# Which side chains suit a nanobody on a SufE family protein? Substitutions at the binding face

The target is a SufE family protein from Sessilibacter corallicola, possibly just one domain of it. SufE proteins are known for helping to supply sulfur for iron-sulfur cluster assembly. The binder is a 113-residue nanobody, and both chains are numbered sequentially from their first residue.

Target sequence: MKAESQFFDMSAVDINQLHQAKGWQQKYKLLLRWGKLIQPDCAIRIDDFKLNACEANTWVKCTKLLENSDPILTIRFDSESSVVKGLGILILYHCHEKSFEAVRDFDLDGLMTDLQLTSHLSPSRVNGFLSLWTAVKSFCKHH

Starting binder: QVQLQESGGGLVQPGGSLRLSCAASGTSSRLYYAGWYRQAPGKERELVASITSSGSTYYAESVEGRFTISRDNVKNTLYLQMNSLKPEDTAMYYCRDLYRSSWGQGTQVTVSS

Backbone model:
């Protein structure tokens, strides 16, 4: 069990494997496998953290931590959808425990295009996942 | 916004070496995850090598053992050392910021006797 704040370990995620994988189905399979690394986080399963635009029950809690006066984003994330969890790996890998500057620099839409994933997933799953991204960006903009 | 500028391309004989550089500039120019792509005439761009912020690297099978990707985080510069060059390495080489999905303008590498 993670003590004090951590509920997932991104060390098993090798983003190069995702870019190397041939075709959308292999990329999707990797994301689903990595999505299982996201432990259930019942403490955030409350309305305050719920993403209202997501059909699947999905929760996100963003927190700012200051390291040497640099704002660092931490993300707690949970979903009842394995697909939303798998797509959420893209946001967690690139943004969790990263500076607000790095988060603002990240282009998720470009990544989704590169991976050719959006054309093969249901619009509701894609839209739910993008609401997570909107919440993360909004947090970094307003805090 | 980041701007990427490649340099170091040119004409070289088979078996020769070149070192490509990609300087990042702009309002936010830190490279987090970046790589080199290449495009030969009549072919699609292909990923040649990439490197993450933690230093994890990837190489296409066709270049592994001959090419080395590296970066200088102080200068925000990405490098590709290309050794044992072959005629089939002839292409336009592009730097890409994979984090921001930004492309450089490209630098030509021509391997010809």
């Amino acid at each position: 069990m993670k003590a004090e704040s951590q509920f997932f370990d991104m060390s098993a995620v090798d983003i190069n494997q995702l870019h190397q994988a041939k075709g959308w189905q292999q990329k999707y399979k990797l994301l689903l496998r990595w999505g299982k690394l996201i432990q259930p986080d019942c403490a955030i399963r409350i309305d305050d953290f719920k993403l209202n635009a997501c059909e699947a029950n999905t929760w996100v809690k963003c927190t700012k931590l200051l390291e040497n006066s640099d704002p660092i984003l931490t993300i707690r994330f949970d979903s009842e959808s394995s697909v939303v969890k798998g797509l959420g790996i893209l946001i967690l890998y690139h943004c969790h425990e990263k500076s607000f500057e790095a988060v603002r620099d990240f282009d998720l839409d470009g990544l989704m295009t590169d991976l050719q994933l959006t054309s093969h997933l249901s619009p509701s799953r894609v839209n739910g996942f993008l609401s997570l991204w909107t919440a993360v960006k909004s947090f970094c903009k307003h805090h | 916004q980041v701007q990427l500028q490649e340099s170091g391309g040119g004409l070289v004989q088979p078996g020769g070496s070149l070192r490509l550089s990609c300087a990042a500039s702009g309002t936010s120019s830190r490279l987090y995850y970046a790589g080199w792509y290449r495009q030969a005439p009549g072919k699609e761009r292909e990923l040649v090598a990439s490197i993450t912020s933690s230093g994890s690297t990837y190489y296409a099978e066709s270049v592994e053992g001959r090419f080395t990707i590296s970066r200088d985080n102080v200068k925000n510069t990405l490098y590709l050392q290309m050794n044992s060059l072959k005629p089939e390495d002839t292409a336009m080489y592009y730097c890409r910021d994979l984090y921001r999905s930004s492309w450089g303008q490209g630098t030509q590498v021509t391997v010809s006797s």

The site is mostly helical. One stretch offers the target's Ile15, Asn16, His19 and Gln20, and another runs from Tyr93 and His94 through Glu101, Ala102 and Asp105 to Gly110, Leu111 and Asp114. It is a mixed surface, with greasy patches, polar groups and several acids. All structures and rankings here come from computer prediction; nothing was tested in the lab. Each candidate is compared with the best design so far, which at first is the starting binder.

## Tyr99 to Leu

Let's talk about Tyr99 to Leu. It is predicted to hurt binding to the target, and badly. In the starting binder, Tyr99 sits in CDR3 and packs against the target's His94, Ala102, Asp105 and Phe106. Its side chain hydrogen-bonds to the backbone of His94 and Ala102, and its own backbone pairs with that of Asp107. The model gives no trustworthy pose for the Leu version, so its new contacts are unknown. Leu is greasy but has neither an aromatic ring nor a hydroxyl, which may be why it cannot stand in. Tyr99 stays.

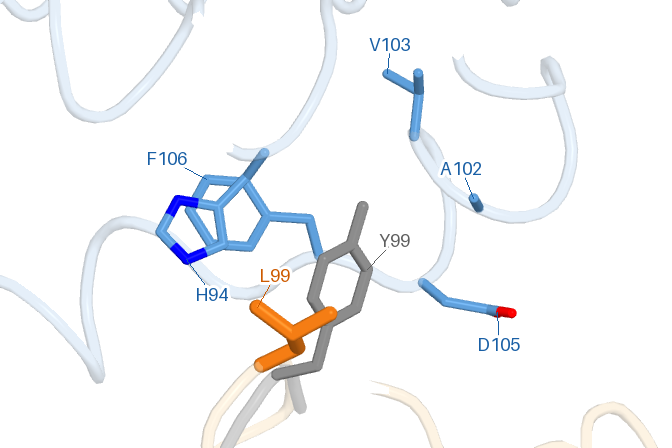
Close-up of Tyr99 to Leu, laid onto the earlier design's pose, with the old side chain in gray, the new one in orange and target residues His94, Ala102, Val103, Asp105 and Phe106 in blue. Here and below, any dashes link polar atoms that lie close in one sampled model; the text follows the consensus of the predictions, so the two can differ.

## Tyr32 to Arg

What Tyr32 to Arg does to predicted binding is weaken it, by a wide margin. Tyr32, in CDR1, packs on the target's Ala102 and Asp105 and hydrogen-bonds to Asp105. Again the variant has no reliable pose. On paper a positive charge should like Asp105, so charge alone is probably not enough here, and the lost aromatic packing may matter more. Tyr32 is kept.

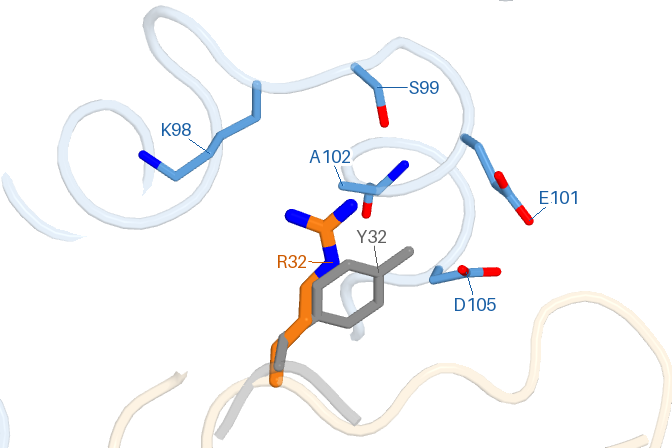
Close-up of Tyr32 to Arg, laid onto the earlier design's pose, near target residues Lys98, Ser99, Glu101, Ala102 and Asp105.

## Ser101 to Trp

Swapped into the running best, the Ser101 to Trp substitution is predicted to boost binding to the target. Ser101, in CDR3, touches only Asp107 and Gly110. Trp101 packs on both and also reaches the target's His19, Leu111 and Asp114, while its side chain hydrogen-bonds to the backbone of Asp107. There is a price: Tyr99 loses its bond to the Ala102 backbone and its packing on Asp105. The large aromatic surface probably more than pays for that. Trp101 is carried forward.

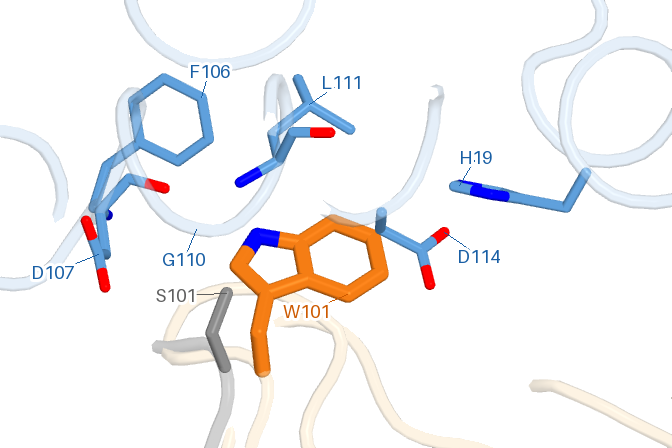
Close-up of Ser101 to Trp, with target residues His19, Phe106, Asp107, Gly110, Leu111 and Asp114.

## Thr52 to Tyr

With Thr52 to Tyr, the binder likely ranks below the best design so far. Thr52, in CDR2, makes only slight contact with the target's Tyr93. Tyr52 looks busier, packing on Ile15, Asn16 and Tyr93 and hydrogen-bonding to Asn16, and Tyr99 regains its packing on Asp105. Nothing in these contacts explains the drop. It is a useful reminder that more contacts don't guarantee a better prediction. Thr52 stays.

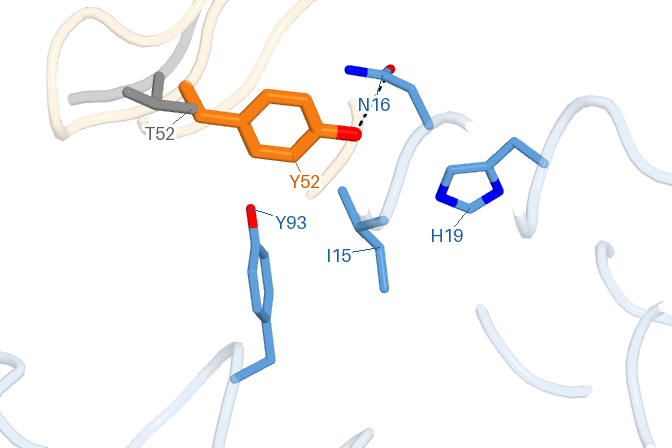
Close-up of Thr52 to Tyr, with target residues Ile15, Asn16, His19 and Tyr93.

## Ser50 to Gly

Once Ser50 to Gly is introduced, the computed interaction between this binder and the target weakens sharply. Ser50, in CDR2, hydrogen-bonds to the target's Asn16. Gly50 has no side chain to do so and keeps no steady contact. The whole pose shifts too, and a salt bridge between the binder's Arg30 and the target's Glu101 disappears. The missing polar group is a likely contributor. Ser50 is retained.

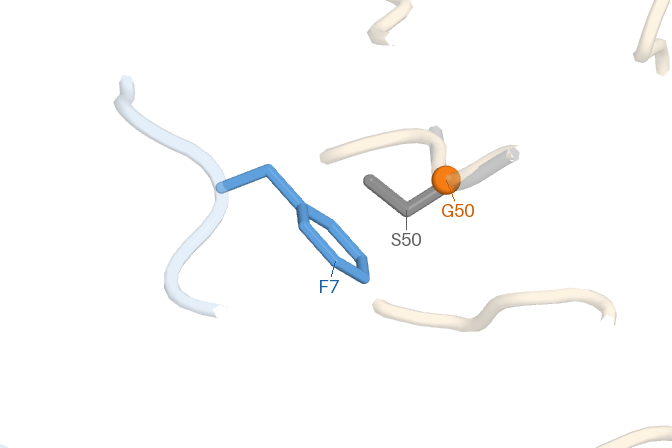
Close-up of Ser50 to Gly, with the old binder laid onto the new pose and target residue Phe7 shown.

## Arg100 to Gln

Let's talk about Arg100 to Gln. It is predicted to hurt binding to the target, again by a lot. Arg100, in CDR3, packs on the target's Asp105 and forms a salt bridge with it. Gln is polar but uncharged, so it cannot make that salt bridge, which is the probable reason for the loss. The variant's own pose is too uncertain to read. Arg100 remains.

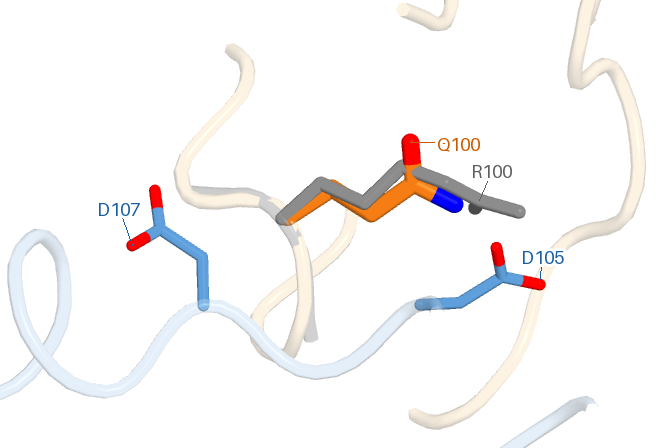
Close-up of Arg100 to Gln, laid onto the earlier design's pose, with target residues Asp105 and Asp107.

## Thr57 to Ile with Leu98 to Phe

What Thr57 to Ile and Leu98 to Phe do together to predicted binding is strengthen it. The contacts say little about why. Position 57, in CDR2, has no steady target contact before or after. Position 98, in CDR3, only grazes the target's His94 in both versions. Since the two substitutions arrive as a pair, neither can be given the credit. Both are carried forward with Trp101.

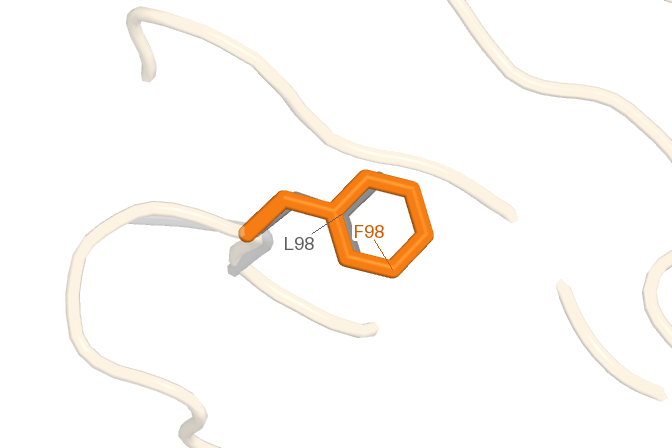
Close-up of Leu98 to Phe, where no target residue is close enough to be drawn.

## Tyr32 to Phe with Tyr33 to Arg

Swapped into the running best, the Tyr32 to Phe and Tyr33 to Arg pair is predicted to impair binding to the target severely. Phe32 still packs on Ala102 and Asp105, and adds Glu101, but has no hydroxyl to bond with Asp105. Tyr33, also in CDR1, had packed on the target's Ile15 and His19 and hydrogen-bonded to Asn16. Arg33 instead packs on Ile15 and Tyr93 and bonds to His94. Nearby, Tyr58 swaps its packing on Gln20 for a hydrogen bond to it. Both positions lose an established polar contact, which may hurt, but the pair doesn't show which change matters more. Both tyrosines stay.

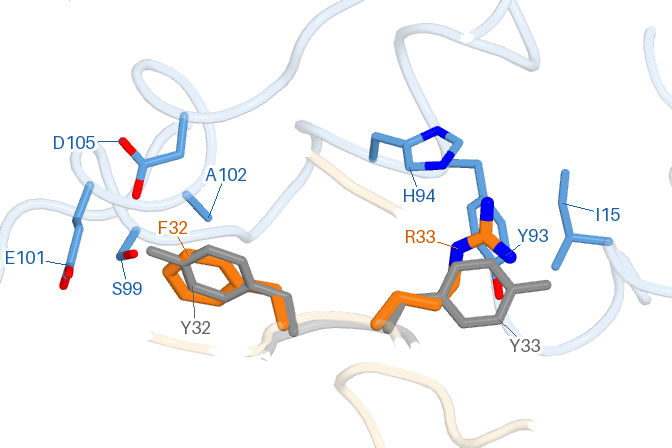
Close-up of Tyr33 to Arg and Tyr32 to Phe, with target residues Ile15, Tyr93, His94, Ser99, Glu101, Ala102 and Asp105.

## Tyr33 to Pro

With Tyr33 to Pro, the binder likely ranks far below the best design so far. This candidate changes position 33 alone. Pro33 keeps no steady contact, so the packing on Ile15 and His19 and the bond to Asn16 all go. Other contacts fall away as well: Ser28 to Asp105, Arg100 packing on Asp105, and Trp101 to the Asp107 backbone. Pro has no aromatic ring or hydroxyl to replace what Tyr offers, a plausible cause. Tyr33 is kept.

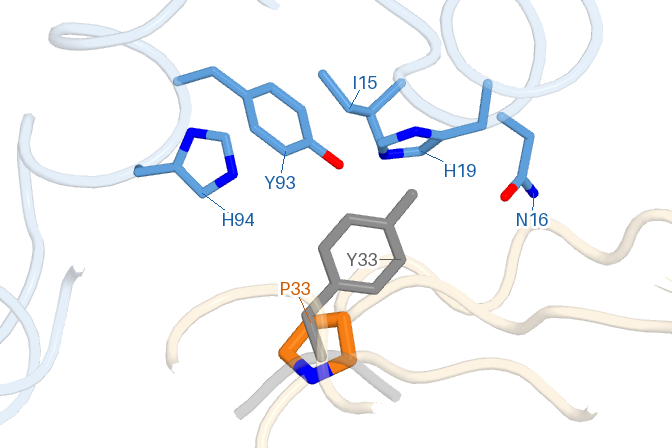
Close-up of Tyr33 to Pro, with target residues Ile15, Asn16, His19, Tyr93 and His94.

## Tyr58 to Gly

Once Tyr58 to Gly is introduced, the predicted interaction between this binder and the target strengthens. Tyr58, in CDR2, packs on the target's Asn16 and Gln20, whereas Gly58 merely brushes them. In exchange, the framework residue Leu47 now packs on His19 and Gln20, and the backbone of Ser56 hydrogen-bonds to Asn16. Removing a bulky side chain may make room for these neighbors. Gly58 joins the best design so far.

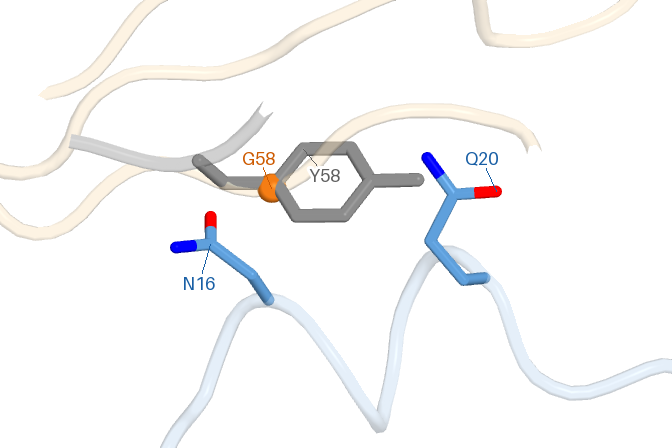
Close-up of Tyr58 to Gly, with target residues Asn16 and Gln20.

## Ser56 to Tyr

Let's talk about Ser56 to Tyr. It is predicted to hurt binding to the target, and heavily. Ser56, in CDR2, uses its backbone to hydrogen-bond to Asn16. Tyr56 loses that bond and packs on the target's Asp14 instead, while Leu47 lets go of His19. The larger side chain may simply be too big for this spot. Ser56 stays.

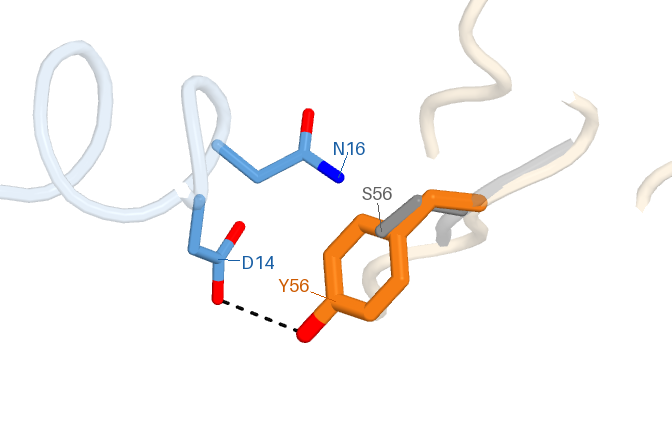
Close-up of Ser56 to Tyr, with target residues Asp14 and Asn16.

## Tyr99 to Gly

What Tyr99 to Gly does to predicted binding is weaken it, with a large drop. In the current best design, Tyr99 still packs on His94, Ala102, Asp105 and Phe106, bonds to the His94 backbone and pairs with the Asp107 backbone. Gly99 has no side chain for the packing or the His94 bond, a likely reason for the fall. No dependable pose comes out for this candidate. Tyr99 is retained.

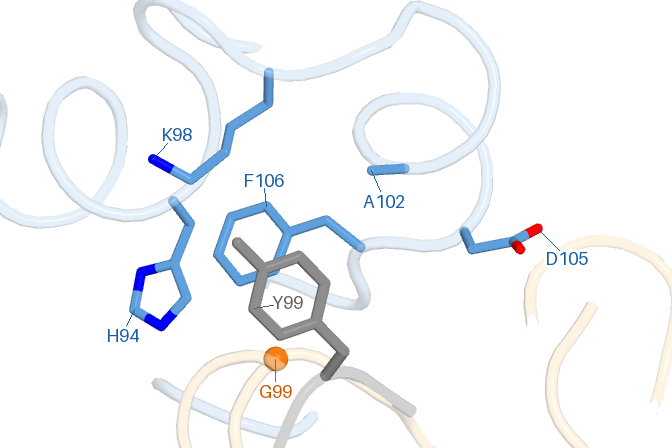
Close-up of Tyr99 to Gly, with target residues His94, Lys98, Ala102, Asp105 and Phe106.

## Tyr99 to Thr with Trp101 to Ser

Swapped into the running best, the Tyr99 to Thr and Trp101 to Ser pair is predicted to impair binding to the target greatly. Thr99 keeps the backbone pairing with Asp107 and packs on Asp105 and Phe106, but loses His94 and Ala102. Ser101 touches Asp107 and Gly110 and bonds to the Leu111 backbone, giving up His19 and Asp114. Two aromatic rings vanish at once, which probably costs packing, though the shares can't be separated. Neither substitution is adopted.

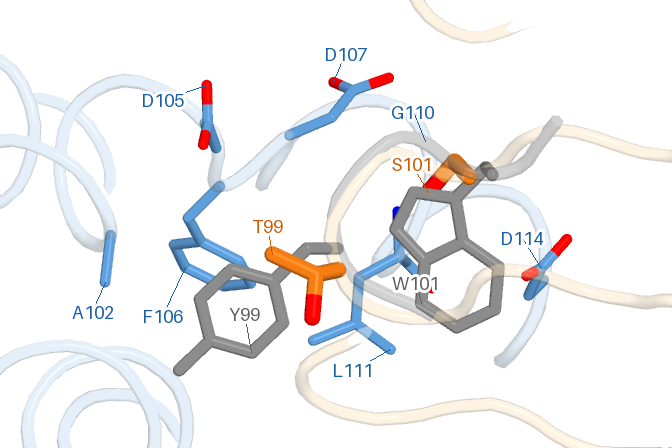
Close-up of Tyr99 to Thr and Trp101 to Ser, with target residues Ala102, Asp105, Phe106, Asp107, Gly110, Leu111 and Asp114.

## Ile51 to Asn with Ser56 to Asn

With Ile51 to Asn and Ser56 to Asn, the binder likely ranks below the best design so far. Ile51, in CDR2, has only a faint contact with Asn16, and Asn51 has none that lasts. Asn56 loses the backbone bond to Asn16 and lightly touches Val13, Asp14, Asn16 and Tyr93. That lost bond may contribute, but the pair leaves the blame unassigned. Ile51 and Ser56 stay.

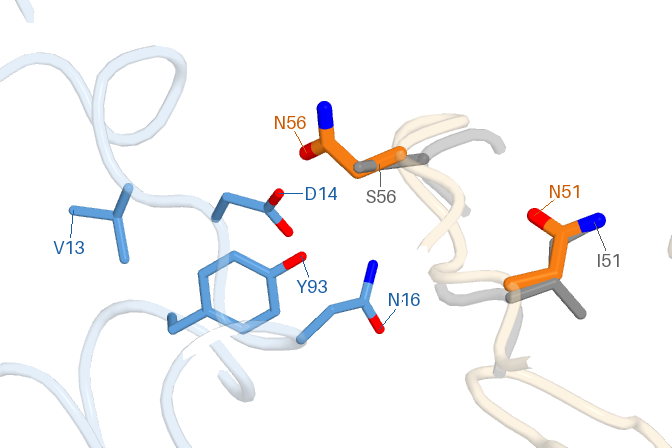
Close-up of Ser56 to Asn and Ile51 to Asn, with target residues Val13, Asp14, Asn16 and Tyr93.

## Ile57 to Phe with Arg96 to Ile

Once Ile57 to Phe and Arg96 to Ile are introduced, the modelled interaction between this binder and the target weakens markedly. Position 57 grazes Asn16 either way. Arg96, in CDR3, has a salt bridge with the target's Asp114, and the uncharged Ile96 cannot keep it. That is a likely factor, though not an isolated one. Tyr33 gains a bond to the Ile15 backbone, while Ser56 loses its bond to Asn16 and Trp101 its bond to the Asp107 backbone. Neither substitution is kept.

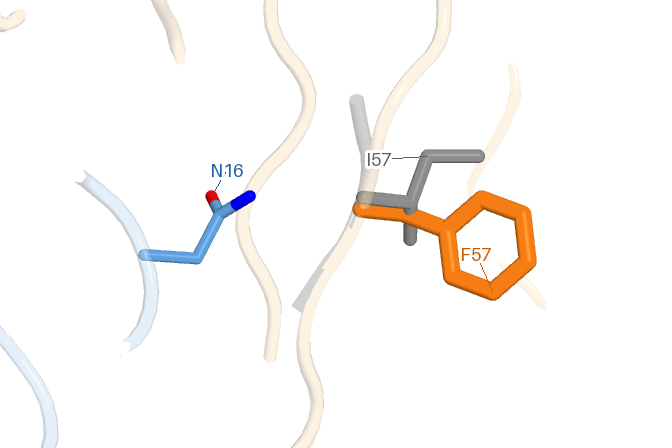
Close-up of Ile57 to Phe, with target residue Asn16.

## The overall best design

The best design overall carries Ser101 to Trp, Thr57 to Ile, Leu98 to Phe and Tyr58 to Gly. It is predicted to rank far above the starting binder, with a confident modelled interface.

Final binder: QVQLQESGGGLVQPGGSLRLSCAASGTSSRLYYAGWYRQAPGKERELVASITSSGSIGYAESVEGRFTISRDNVKNTLYLQMNSLKPEDTAMYYCRDFYRWSWGQGTQVTVSS

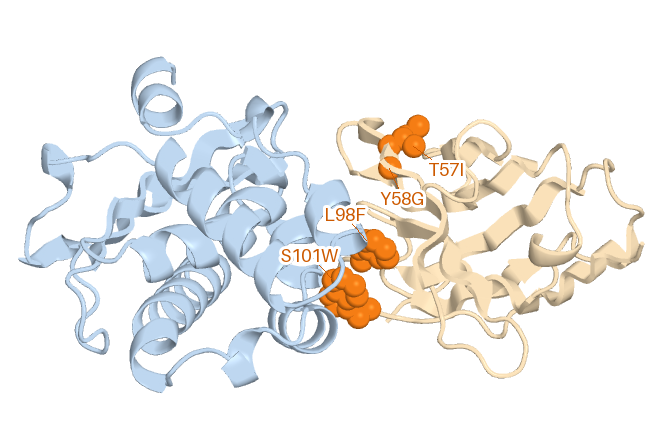
The whole final complex, with the target in pale blue, the binder in pale orange and the side chains that differ from the start as orange spheres.

## What this target wants from a binder

The predictions favor an aromatic, hydrogen-bonding anchor at binder position 99, set against His94, Ala102, Asp105 and Phe106: Leu and Gly each fare far worse there, and so does Thr in a pair. Tyr also looks best at 32 and 33, although Phe32 was tried only alongside Arg33. At 101, a broad aromatic such as Trp is preferred over Ser.

The target's acids call for positive charge in the right places. Arg100 facing Asp105 is well supported. Arg96 facing Asp114 is probably useful too, but it was tested only in a pair.

Around Asn16, small is the safer choice: Ser at 50 and 56, and Gly rather than Tyr at 58. Avoid bulk at 52 and 56, even when it seems to add contacts. Ile57 and Phe98 are worth keeping together, since their separate effects remain unknown.